# Designing a nanobody against ribosomal protein bL21

The target is the bacterial large ribosomal subunit protein bL21.

Target sequence: MFAVIRTGGKQYRVAENDVIKIEKLAGEPGDAVSFGEVLMIGGEGDAKIGAPLVEGATVQAEVVEQMRNKKVIIFKKRRRQNSRRKNGHRQHQSIVRITGISA

Starting nanobody, numbered sequentially rather than by an antibody scheme: EVQLVESGGGVVQPGGSLRLSCAASGFTISRYPMYWYRQAAGIERELIASIGQSGYTYYADSVKGRFTISRDNSENTMYLQMNSLRAEDTGLYYCVKSEEYSAGVEPPRKVWGQGTLVTVSS

Co-folded model of the target and the binder:
Amino acid sequence: MFAVIRTGGKQYRVAENDVIKIEKLAGEPGDAVSFGEVLMIGGEGDAKIGAPLVEGATVQAEVVEQMRNKKVIIFKKRRRQNSRRKNGHRQHQSIVRITGISA
Amino acid sequence: EVQLVESGGGVVQPGGSLRLSCAASGFTISRYPMYWYRQAAGIERELIASIGQSGYTYYADSVKGRFTISRDNSENTMYLQMNSLRAEDTGLYYCVKSEEYSAGVEPPRKVWGQGTLVTVSS
């Protein structure tokens, strides 16, 4: 059984026990979080397709890690010709483990 | 009503060990994320350990390898085993319960105990 959830403006196909990186959530490692924006549930029996959301469905997860942005913004370097573009990863991600899918 | 009562704090020598307890009432401890925070004088509260519903644990780098969080569901009690204690471990230690929150909404408030004091001094 799998679900498609929307969080942080992005969609993720998830199944129980998946460990995924998503747009950053508020919270700390260990927090129990639920995703209420479920777009579909499939993989067993009749698929449930949201219009736009599957009513009453939630996906449960546990926060595993908050990805910190360790890079400071690199300002221009003085006295050097440096054509480097900003090499910033957007470190606004959380790692979560999917603990359940409820309909 | 939800209550969290910490105990086990005291004075201990550097290198010593101490076990903190958090007796919970008003809820089943295994159904919620639980935490230990500490606060040294003049510093903000610091998350040092957590245990989730599934038993997943997290530790701050400053205590990893020295501290162990655990729970006894039959006694509705959480523990913090602290080994190899250092002077910088001195502070007020709080037992904390968190509630589940919905993604995209502000996290719910955490419930805090009153704290138990740990002093590491030679």
């Amino acid at each position: 059984m799998f679900a498609v959830i929307r969080t942080g403006g992005k969609q993720y196909r998830v199944a129980e026990n998946d460990v995924i990186k998503i747009e950053k959530l508020a919270g700390e490692p260990g927090d129990a979080v639920s995703f209420g924006e479920v777009l579909m549930i499939g993989g067993e029996g009749d698929a449930k397709i949201g219009a736009p959301l599957v009513e009453g469905a939630t996906v449960q997860a546990e926060v595993v890690e908050q990805m910190r942005n360790k890079k400071v913004i690199i300002f221009k370097k003085r006295r050097r010709q440096n054509s480097r573009r900003k090499n910033g990863h957007r470190q606004h991600q959380s790692i979560v483990r999917i603990t359940g899918i409820s309909a | 009503e939800v209550q969290l009562v910490e105990s086990g704090g005291g004075v201990v020598q550097p290198g010593g060990s101490l076990r903190l307890s958090c007796a919970a009432s008003g809820f089943t401890i295994s159904r919620y994320p639980m935490y230990w925070y500490r606060q040294a004088a003049g510093i903000e509260r610091e998350l040092i350990a957590s245990i989730g519903q599934s038993g997943y644990t997290y530790y701050a780098d400053s205590v990893k390898g020295r501290f162990t969080i655990s729970r006894d569901n039959s006694e509705n009690t959480m523990y913090l085993q602290m080994n190899s204690l250092r002077a910088e471990d001195t502070g007020l230690y709080y037992c904390v319960k968190s509630e589940e929150y919905s993604a995209g909404v502000e996290p719910p408030r955490k419930v805090w105990g009153q704290g138990t004091l740990v002093t590491v001094s030679s």

All structures and binding outcomes here are computed predictions, not measurements.

## 1. Alanine 103 to valine

In the binder's CDR3, Ala103 pairs its backbone with target Ser34 and rests against Phe35. Does valine here raise predicted binding?

Prediction: It doesn't; it lowers it.

The candidate has no reliably modelled pose. Perhaps a branched side chain crowds the closely paired backbones. The starting design remains the template, the best design so far.

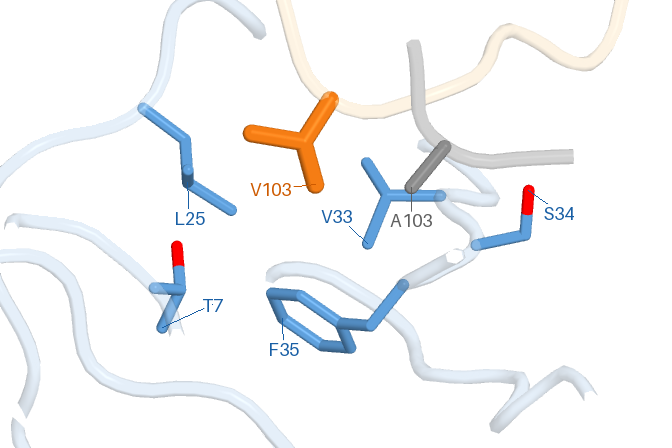
Alanine 103 (gray) to valine (orange), with target residues including Ser34 and Phe35 in blue. These views use one predicted model apiece and draw its polar contacts as dashes; the description keeps to bonds found in a majority of the models.

## 2. Tyrosine 101 to lysine

Binder Tyr101, in CDR3, touches target Ala26, Asp31, Ala32 and Val33, hydrogen-bonds to the Ala26 backbone, and pairs backbones with Ala32 and Ser34. Is lysine good or bad for predicted binding?

Prediction: Bad.

No dependable pose emerges. A flexible, charged chain probably cannot replace the ring's broad packing surface. The template keeps tyrosine.

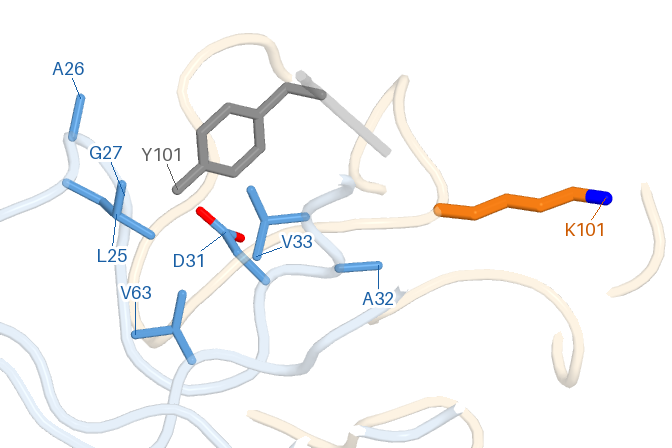
Tyrosine 101 to lysine, overlaid on the template's pose, near target Ala26, Asp31, Ala32 and Val33.

## 3. Glycine 52 to serine

Gly52, in the binder's CDR2, only grazes target Gly30 and Glu62. What would you expect from serine?

Prediction: Expect stronger binding, probably.

Ser52 sits against Gly30 and hydrogen-bonds to Glu62, so its small hydroxyl group seems to put spare room to use. Binder Pro108 also meets target Gly27, while binder Pro107 leaves target Ala26. This candidate becomes the template.

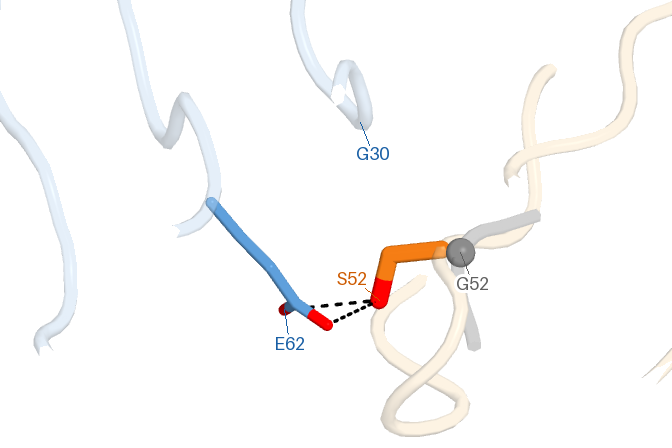
Glycine 52 to serine, beside target Gly30 and Glu62.

## 4. Proline 33 to asparagine

Binder Pro33, in CDR1, lies against the target strand at Gly30, Asp31 and Ala32. Is the target predicted to be bound less tightly with asparagine?

Prediction: Yes, far less tightly.

The binder cannot be placed with confidence. A polar amide may be a poor substitute for a compact ring that also stiffens the loop. Proline stays.

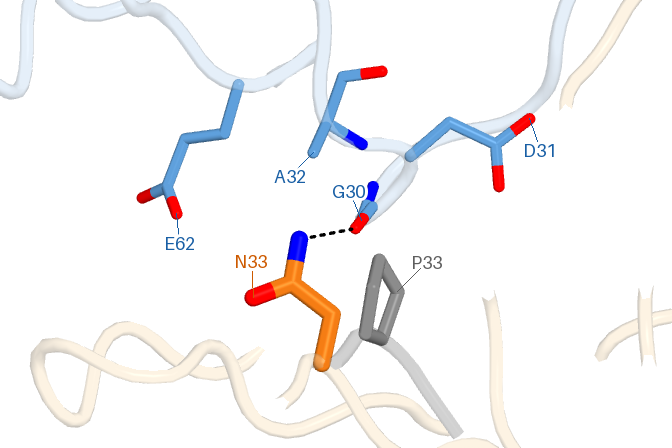
Proline 33 to asparagine, with target Gly30, Asp31 and Ala32.

## 5. Proline 33 to leucine

Leucine is nonpolar, like the binder proline that covers target Gly30 through Ala32. Does this replacement favour or disfavour modelled binding?

Prediction: It strongly disfavours binding.

Again the pose is uncertain. Hydrophobicity alone appears insufficient, which points to proline's shape or rigidity. The template is unchanged.

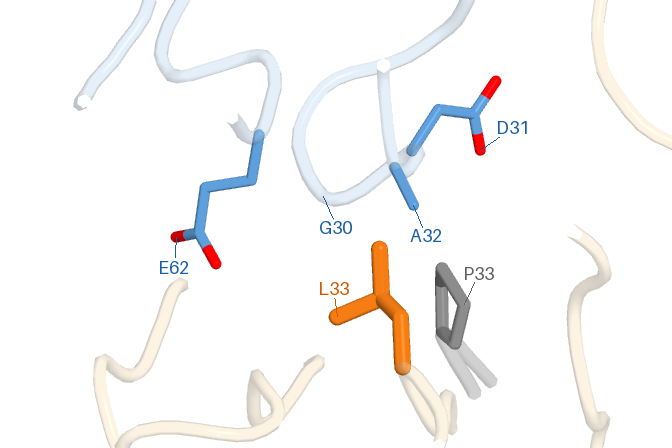
Proline 33 to leucine, near target Gly30, Asp31 and Ala32.

## 6. Proline 33 to histidine

Histidine puts a different ring where binder Pro33 meets the same three target residues. Before it goes on an order sheet, should we expect it to hurt binding?

Prediction: Yes, binding suffers greatly.

There is no trustworthy pose to inspect. All three replacements add bulk and release proline's backbone constraint, and either could explain the losses. Proline is retained.

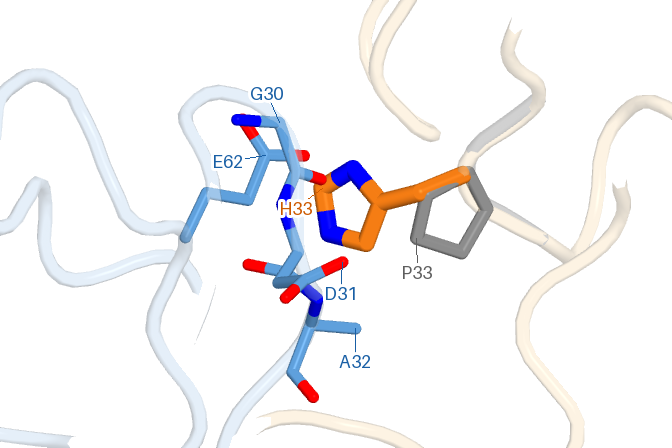
Proline 33 to histidine, overlaid on the template's pose, with target Gly30, Asp31 and Ala32.

## 7. Lysine 110 to arginine

Lys110, in the binder's CDR3, forms a salt bridge with target Asp31. Does arginine raise predicted binding?

Prediction: It does.

Arg110 makes the same bridge, so the contacts alone do not explain the gain. Its flat guanidinium group may meet the carboxylate with better geometry. Arginine joins the template.

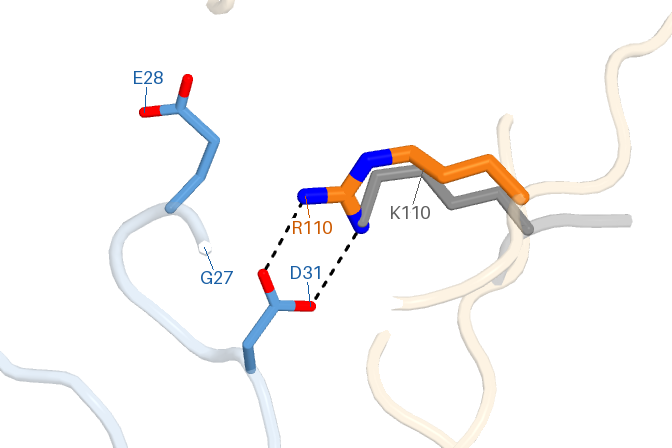
Lysine 110 to arginine, with target Gly27, Glu28 and Asp31.

## 8. Tyrosine 56 to asparagine

Binder Tyr56, in CDR2, leans on target Arg97. Is asparagine good or bad for predicted binding?

Prediction: Neither good nor bad.

Asn56 only brushes target Glu62 and Arg97, suggesting that the ring's contact with Arg97 contributes little. The template keeps tyrosine.

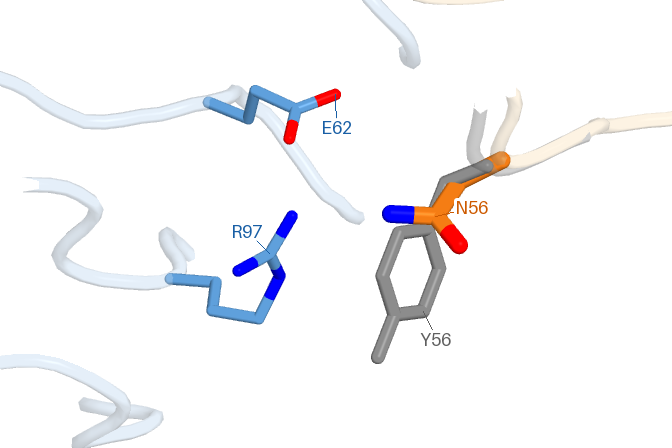
Tyrosine 56 to asparagine, beside target Glu62 and Arg97.

## 9. Glutamate 100 to tryptophan

Binder Glu100, in CDR3, touches target Ala32. What would you expect from the much larger tryptophan?

Prediction: Expect roughly unchanged binding.

Trp100 reaches target Val33 and Gln60 as well as Ala32, but extra contact here apparently brings no net benefit. Glutamate stays.

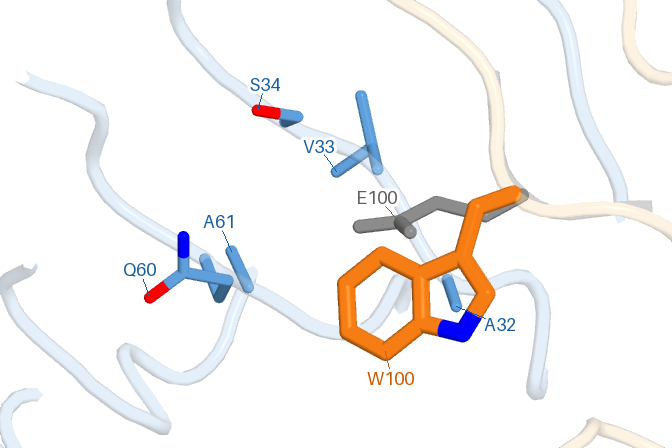
Glutamate 100 to tryptophan, with target Ala32, Val33 and Gln60.

## 10. Proline 108 to lysine

In this template, CDR3's Pro108 nestles against target Ala26, Gly27 and Asp31. Is the target predicted to be bound less tightly with lysine?

Prediction: Yes, less tightly.

Lys108 makes no consistent contact with the target. Binder Arg110 gains one with target Glu28, but this seemingly cannot repay the loss of proline's packing. The replacement is dropped.

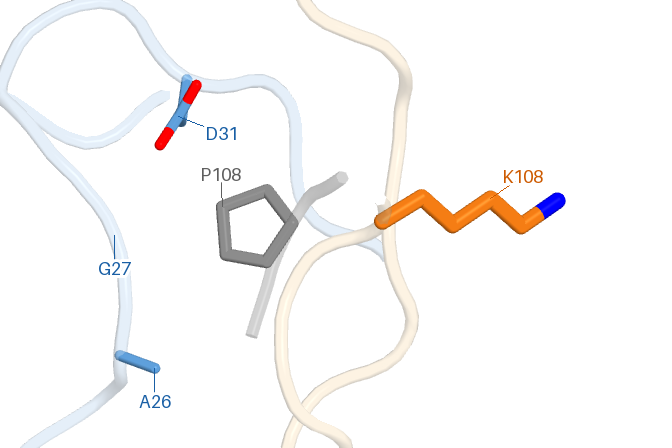
Proline 108 to lysine, near target Ala26, Gly27 and Asp31.

## 11. Tyrosine 35 to histidine

Binder Tyr35, in CDR1, hydrogen-bonds to both the backbone and side chain of target Asp31. Does histidine favour or disfavour modelled binding?

Prediction: It strongly favours binding.

His35 keeps only the bond to the side chain. Binder Tyr56 shifts from target Arg97 to Val64, touching it and hydrogen-bonding to its backbone. Binder Ser54 loses its backbone bond to target Glu62, and binder Tyr101 its contact with Asp31. The smaller ring may let the whole interface settle better. This candidate becomes the template.

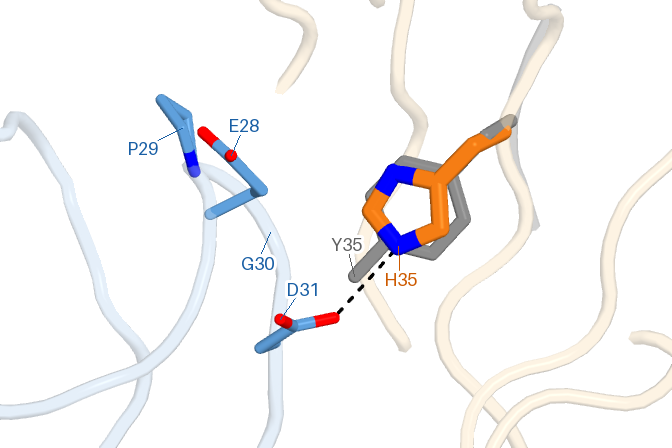
Tyrosine 35 to histidine, with target Glu28 through Asp31.

## 12. Proline 108 to tryptophan

Binder Pro108 now rests on the target loop at Ala26 and Gly27. Before ordering the tryptophan version, should we expect binding to suffer?

Prediction: Yes, severely.

Trp108 finds no stable contact. Binder Tyr56 returns from target Val64 to Arg97, and binder Ser54 loses a hydrogen bond to Arg97, although binder Tyr58 gains target Gly30 and Glu62. As with lysine, a larger residue seems unable to reproduce proline's close fit. Proline stays.

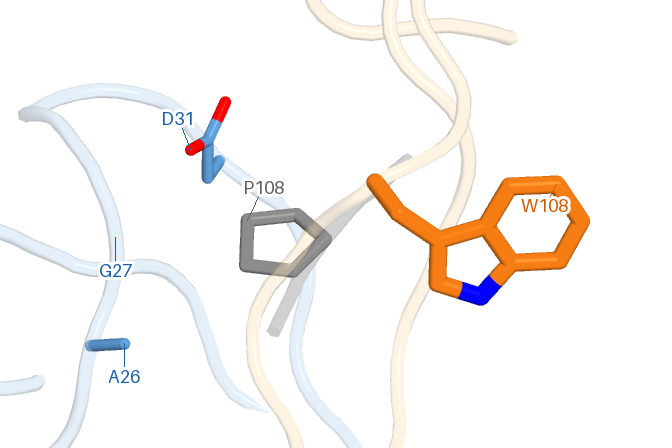
Proline 108 to tryptophan, near target Ala26, Gly27 and Asp31.

## 13. Serine 50 to tyrosine

Ser50, in the binder's CDR2, hydrogen-bonds to the backbone of target Pro29. Does tyrosine raise predicted binding?

Prediction: It doesn't; it lowers it sharply.

Tyr50 presses on target Pro29 and Gly30 without that bond. Among other shifts, binder His35 trades Asp31 for the Pro29 backbone, and binder Leu47 and Ser52 lose target Glu28 and Gly30, respectively. The missing bond and displaced neighbours probably both matter. The template keeps serine.

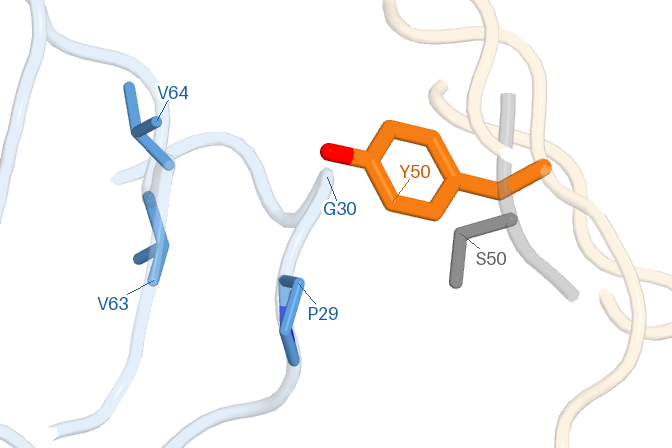
Serine 50 to tyrosine, beside target Pro29 and Gly30.

## 14. Tyrosine 101 to valine

Binder Tyr101 still covers target Ala26, Ala32 and Val33, with hydrogen bonds to Ala26, Ala32 and Ser34. Is valine good or bad for predicted binding?

Prediction: Very bad.

Val101 retains only the backbone pairing with Ala32 and Ser34. Binder Glu100 gains target Val33, while binder Pro108 loses target Gly27. Strand pairing appears insufficient without tyrosine's reach toward Ala26, so the template is unchanged.

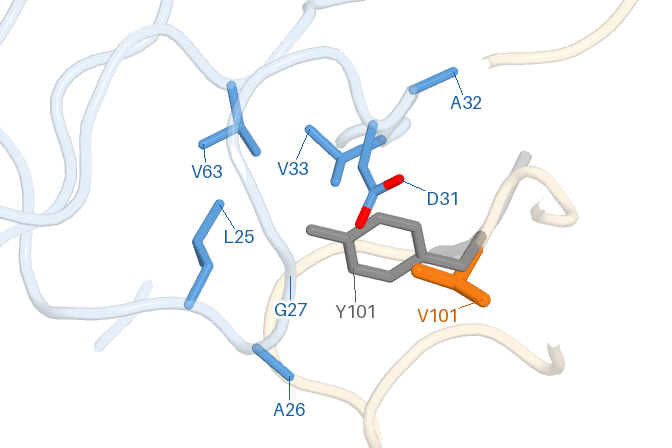
Tyrosine 101 to valine, with target Ala26, Ala32 and Val33.

## 15. Glutamine 53 to isoleucine

Binder Gln53, in CDR2, has only glancing contact with target Ala32. What would you expect from isoleucine?

Prediction: Expect about the same binding.

Ile53 merely skims target Ala32 and Glu62. The position is probably too peripheral for this change in polarity to matter. Glutamine stays.

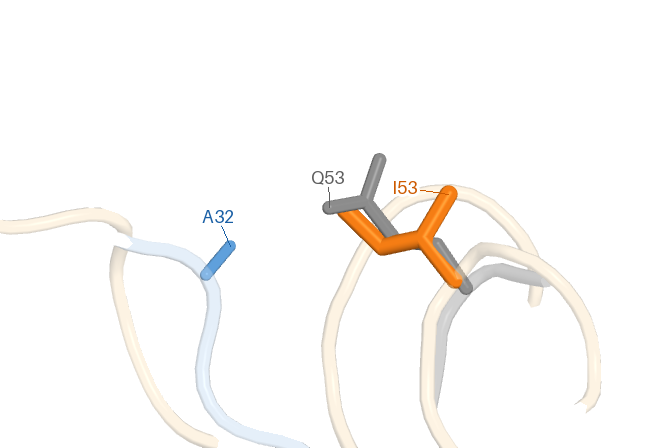
Glutamine 53 to isoleucine, near target Ala32.

## 16. Tyrosine 58 to arginine

Binder Tyr58, in CDR2, lies against target Pro29. Is the target predicted to be bound less tightly with arginine?

Prediction: Yes, less tightly.

Arg58 still touches Pro29, but binder Tyr56 loses its hydrogen bond to the target's Val64 backbone. Aromatic rings often sit well against proline, and arginine may support this arrangement less well. Tyrosine is retained.

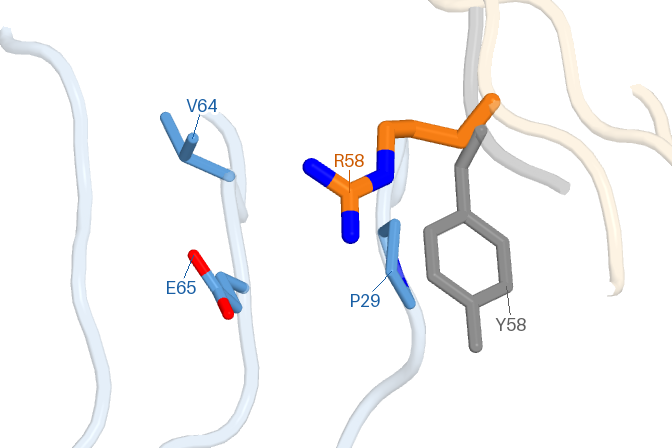
Tyrosine 58 to arginine, with target Pro29, Val64 and Glu65.

## 17. Serine 50 to aspartate

Aspartate brings a negative charge to where binder Ser50 bonds with the target's Pro29 backbone. Does it favour or disfavour modelled binding?

Prediction: It strongly disfavours binding.

Asp50 touches Pro29, but a carboxylate cannot donate a hydrogen bond to a backbone carbonyl. Binder Tyr56 slips from target Val64 to Arg97, binder Ser54 loses Arg97, and binder Tyr58 gains target Gly30. Both replacements of Ser50 forfeit its bond, a likely shared cause. Serine stays.

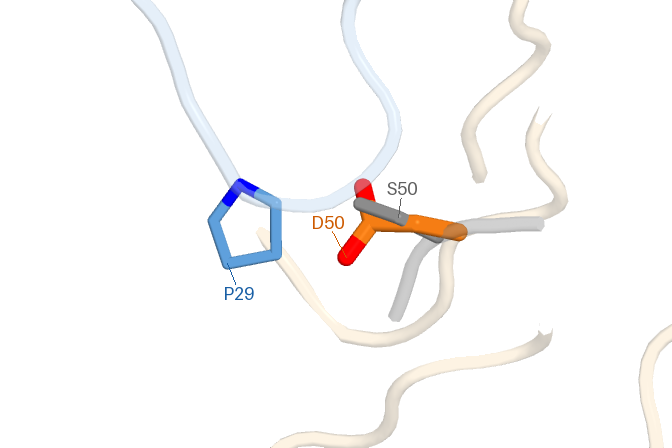
Serine 50 to aspartate, beside target Pro29.

## 18. Glutamate 100 to isoleucine

Binder Glu100 still rests on target Ala32. Before ordering the isoleucine version, should we expect it to hurt binding?

Prediction: No, it is essentially neutral.

Ile100 keeps the same contact. Together with tryptophan, this suggests that neither charge nor size matters much here. The template keeps glutamate.

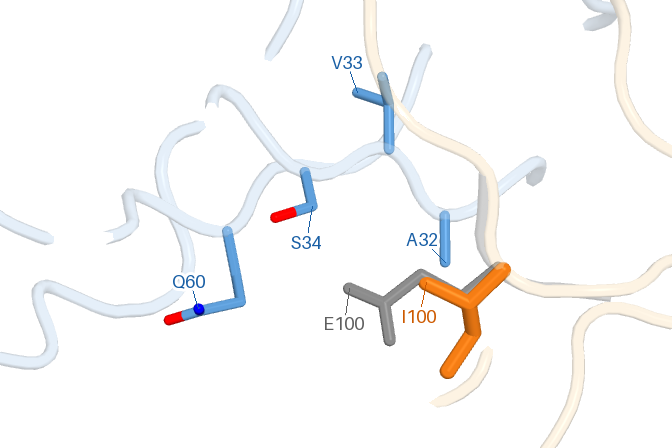
Glutamate 100 to isoleucine, with target Ala32, Val33 and Gln60.

## What this target wants from a binder

The best design carries glycine 52 to serine, lysine 110 to arginine and tyrosine 35 to histidine. It is predicted to bind far better than the start, with a confidently modelled interface.

Final sequence: EVQLVESGGGVVQPGGSLRLSCAASGFTISRYPMHWYRQAAGIERELIASISQSGYTYYADSVKGRFTISRDNSENTMYLQMNSLRAEDTGLYYCVKSEEYSAGVEPPRRVWGQGTLVTVSS

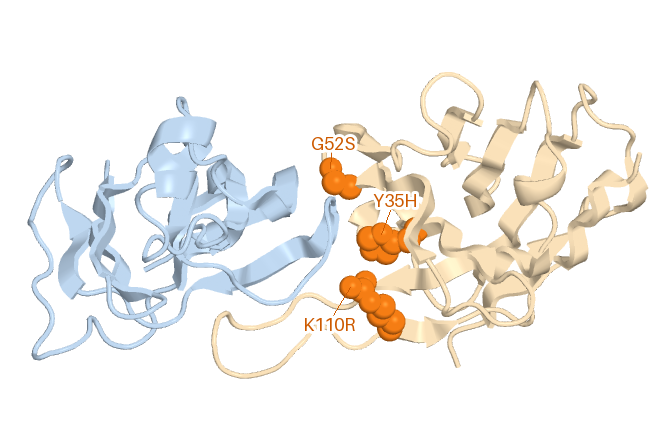
The final complex, with the target pale blue, the binder pale orange and the side chains that differ from the start as orange spheres.

The predictions favour a close fit along the target's loop and strand from Ala26 to Phe35. In the binder's CDR3, Tyr101 and Ala103 pair backbones with that strand, with tyrosine's ring preferred at 101 and a small side chain at 103. Compact prolines at binder positions 33 and 108 supply packing, as does an aromatic ring at 58.

The favoured polar contacts are binder His35 and Arg110 on target Asp31, a small hydrogen-bond donor at binder position 50 for the target's Pro29 backbone, and serine at 52 for target Glu62. Binder Leu47, Ser54 and Ser98 also make contacts, but their importance is untested. Binder positions 53 and 100 tolerate the replacements tried. So does 56, although its test precedes its backbone bond to target Val64.

The predictions advise against replacing Pro33 or Pro108, giving up the rings at 58 and 101, enlarging Ala103, or putting bulk or negative charge at position 50.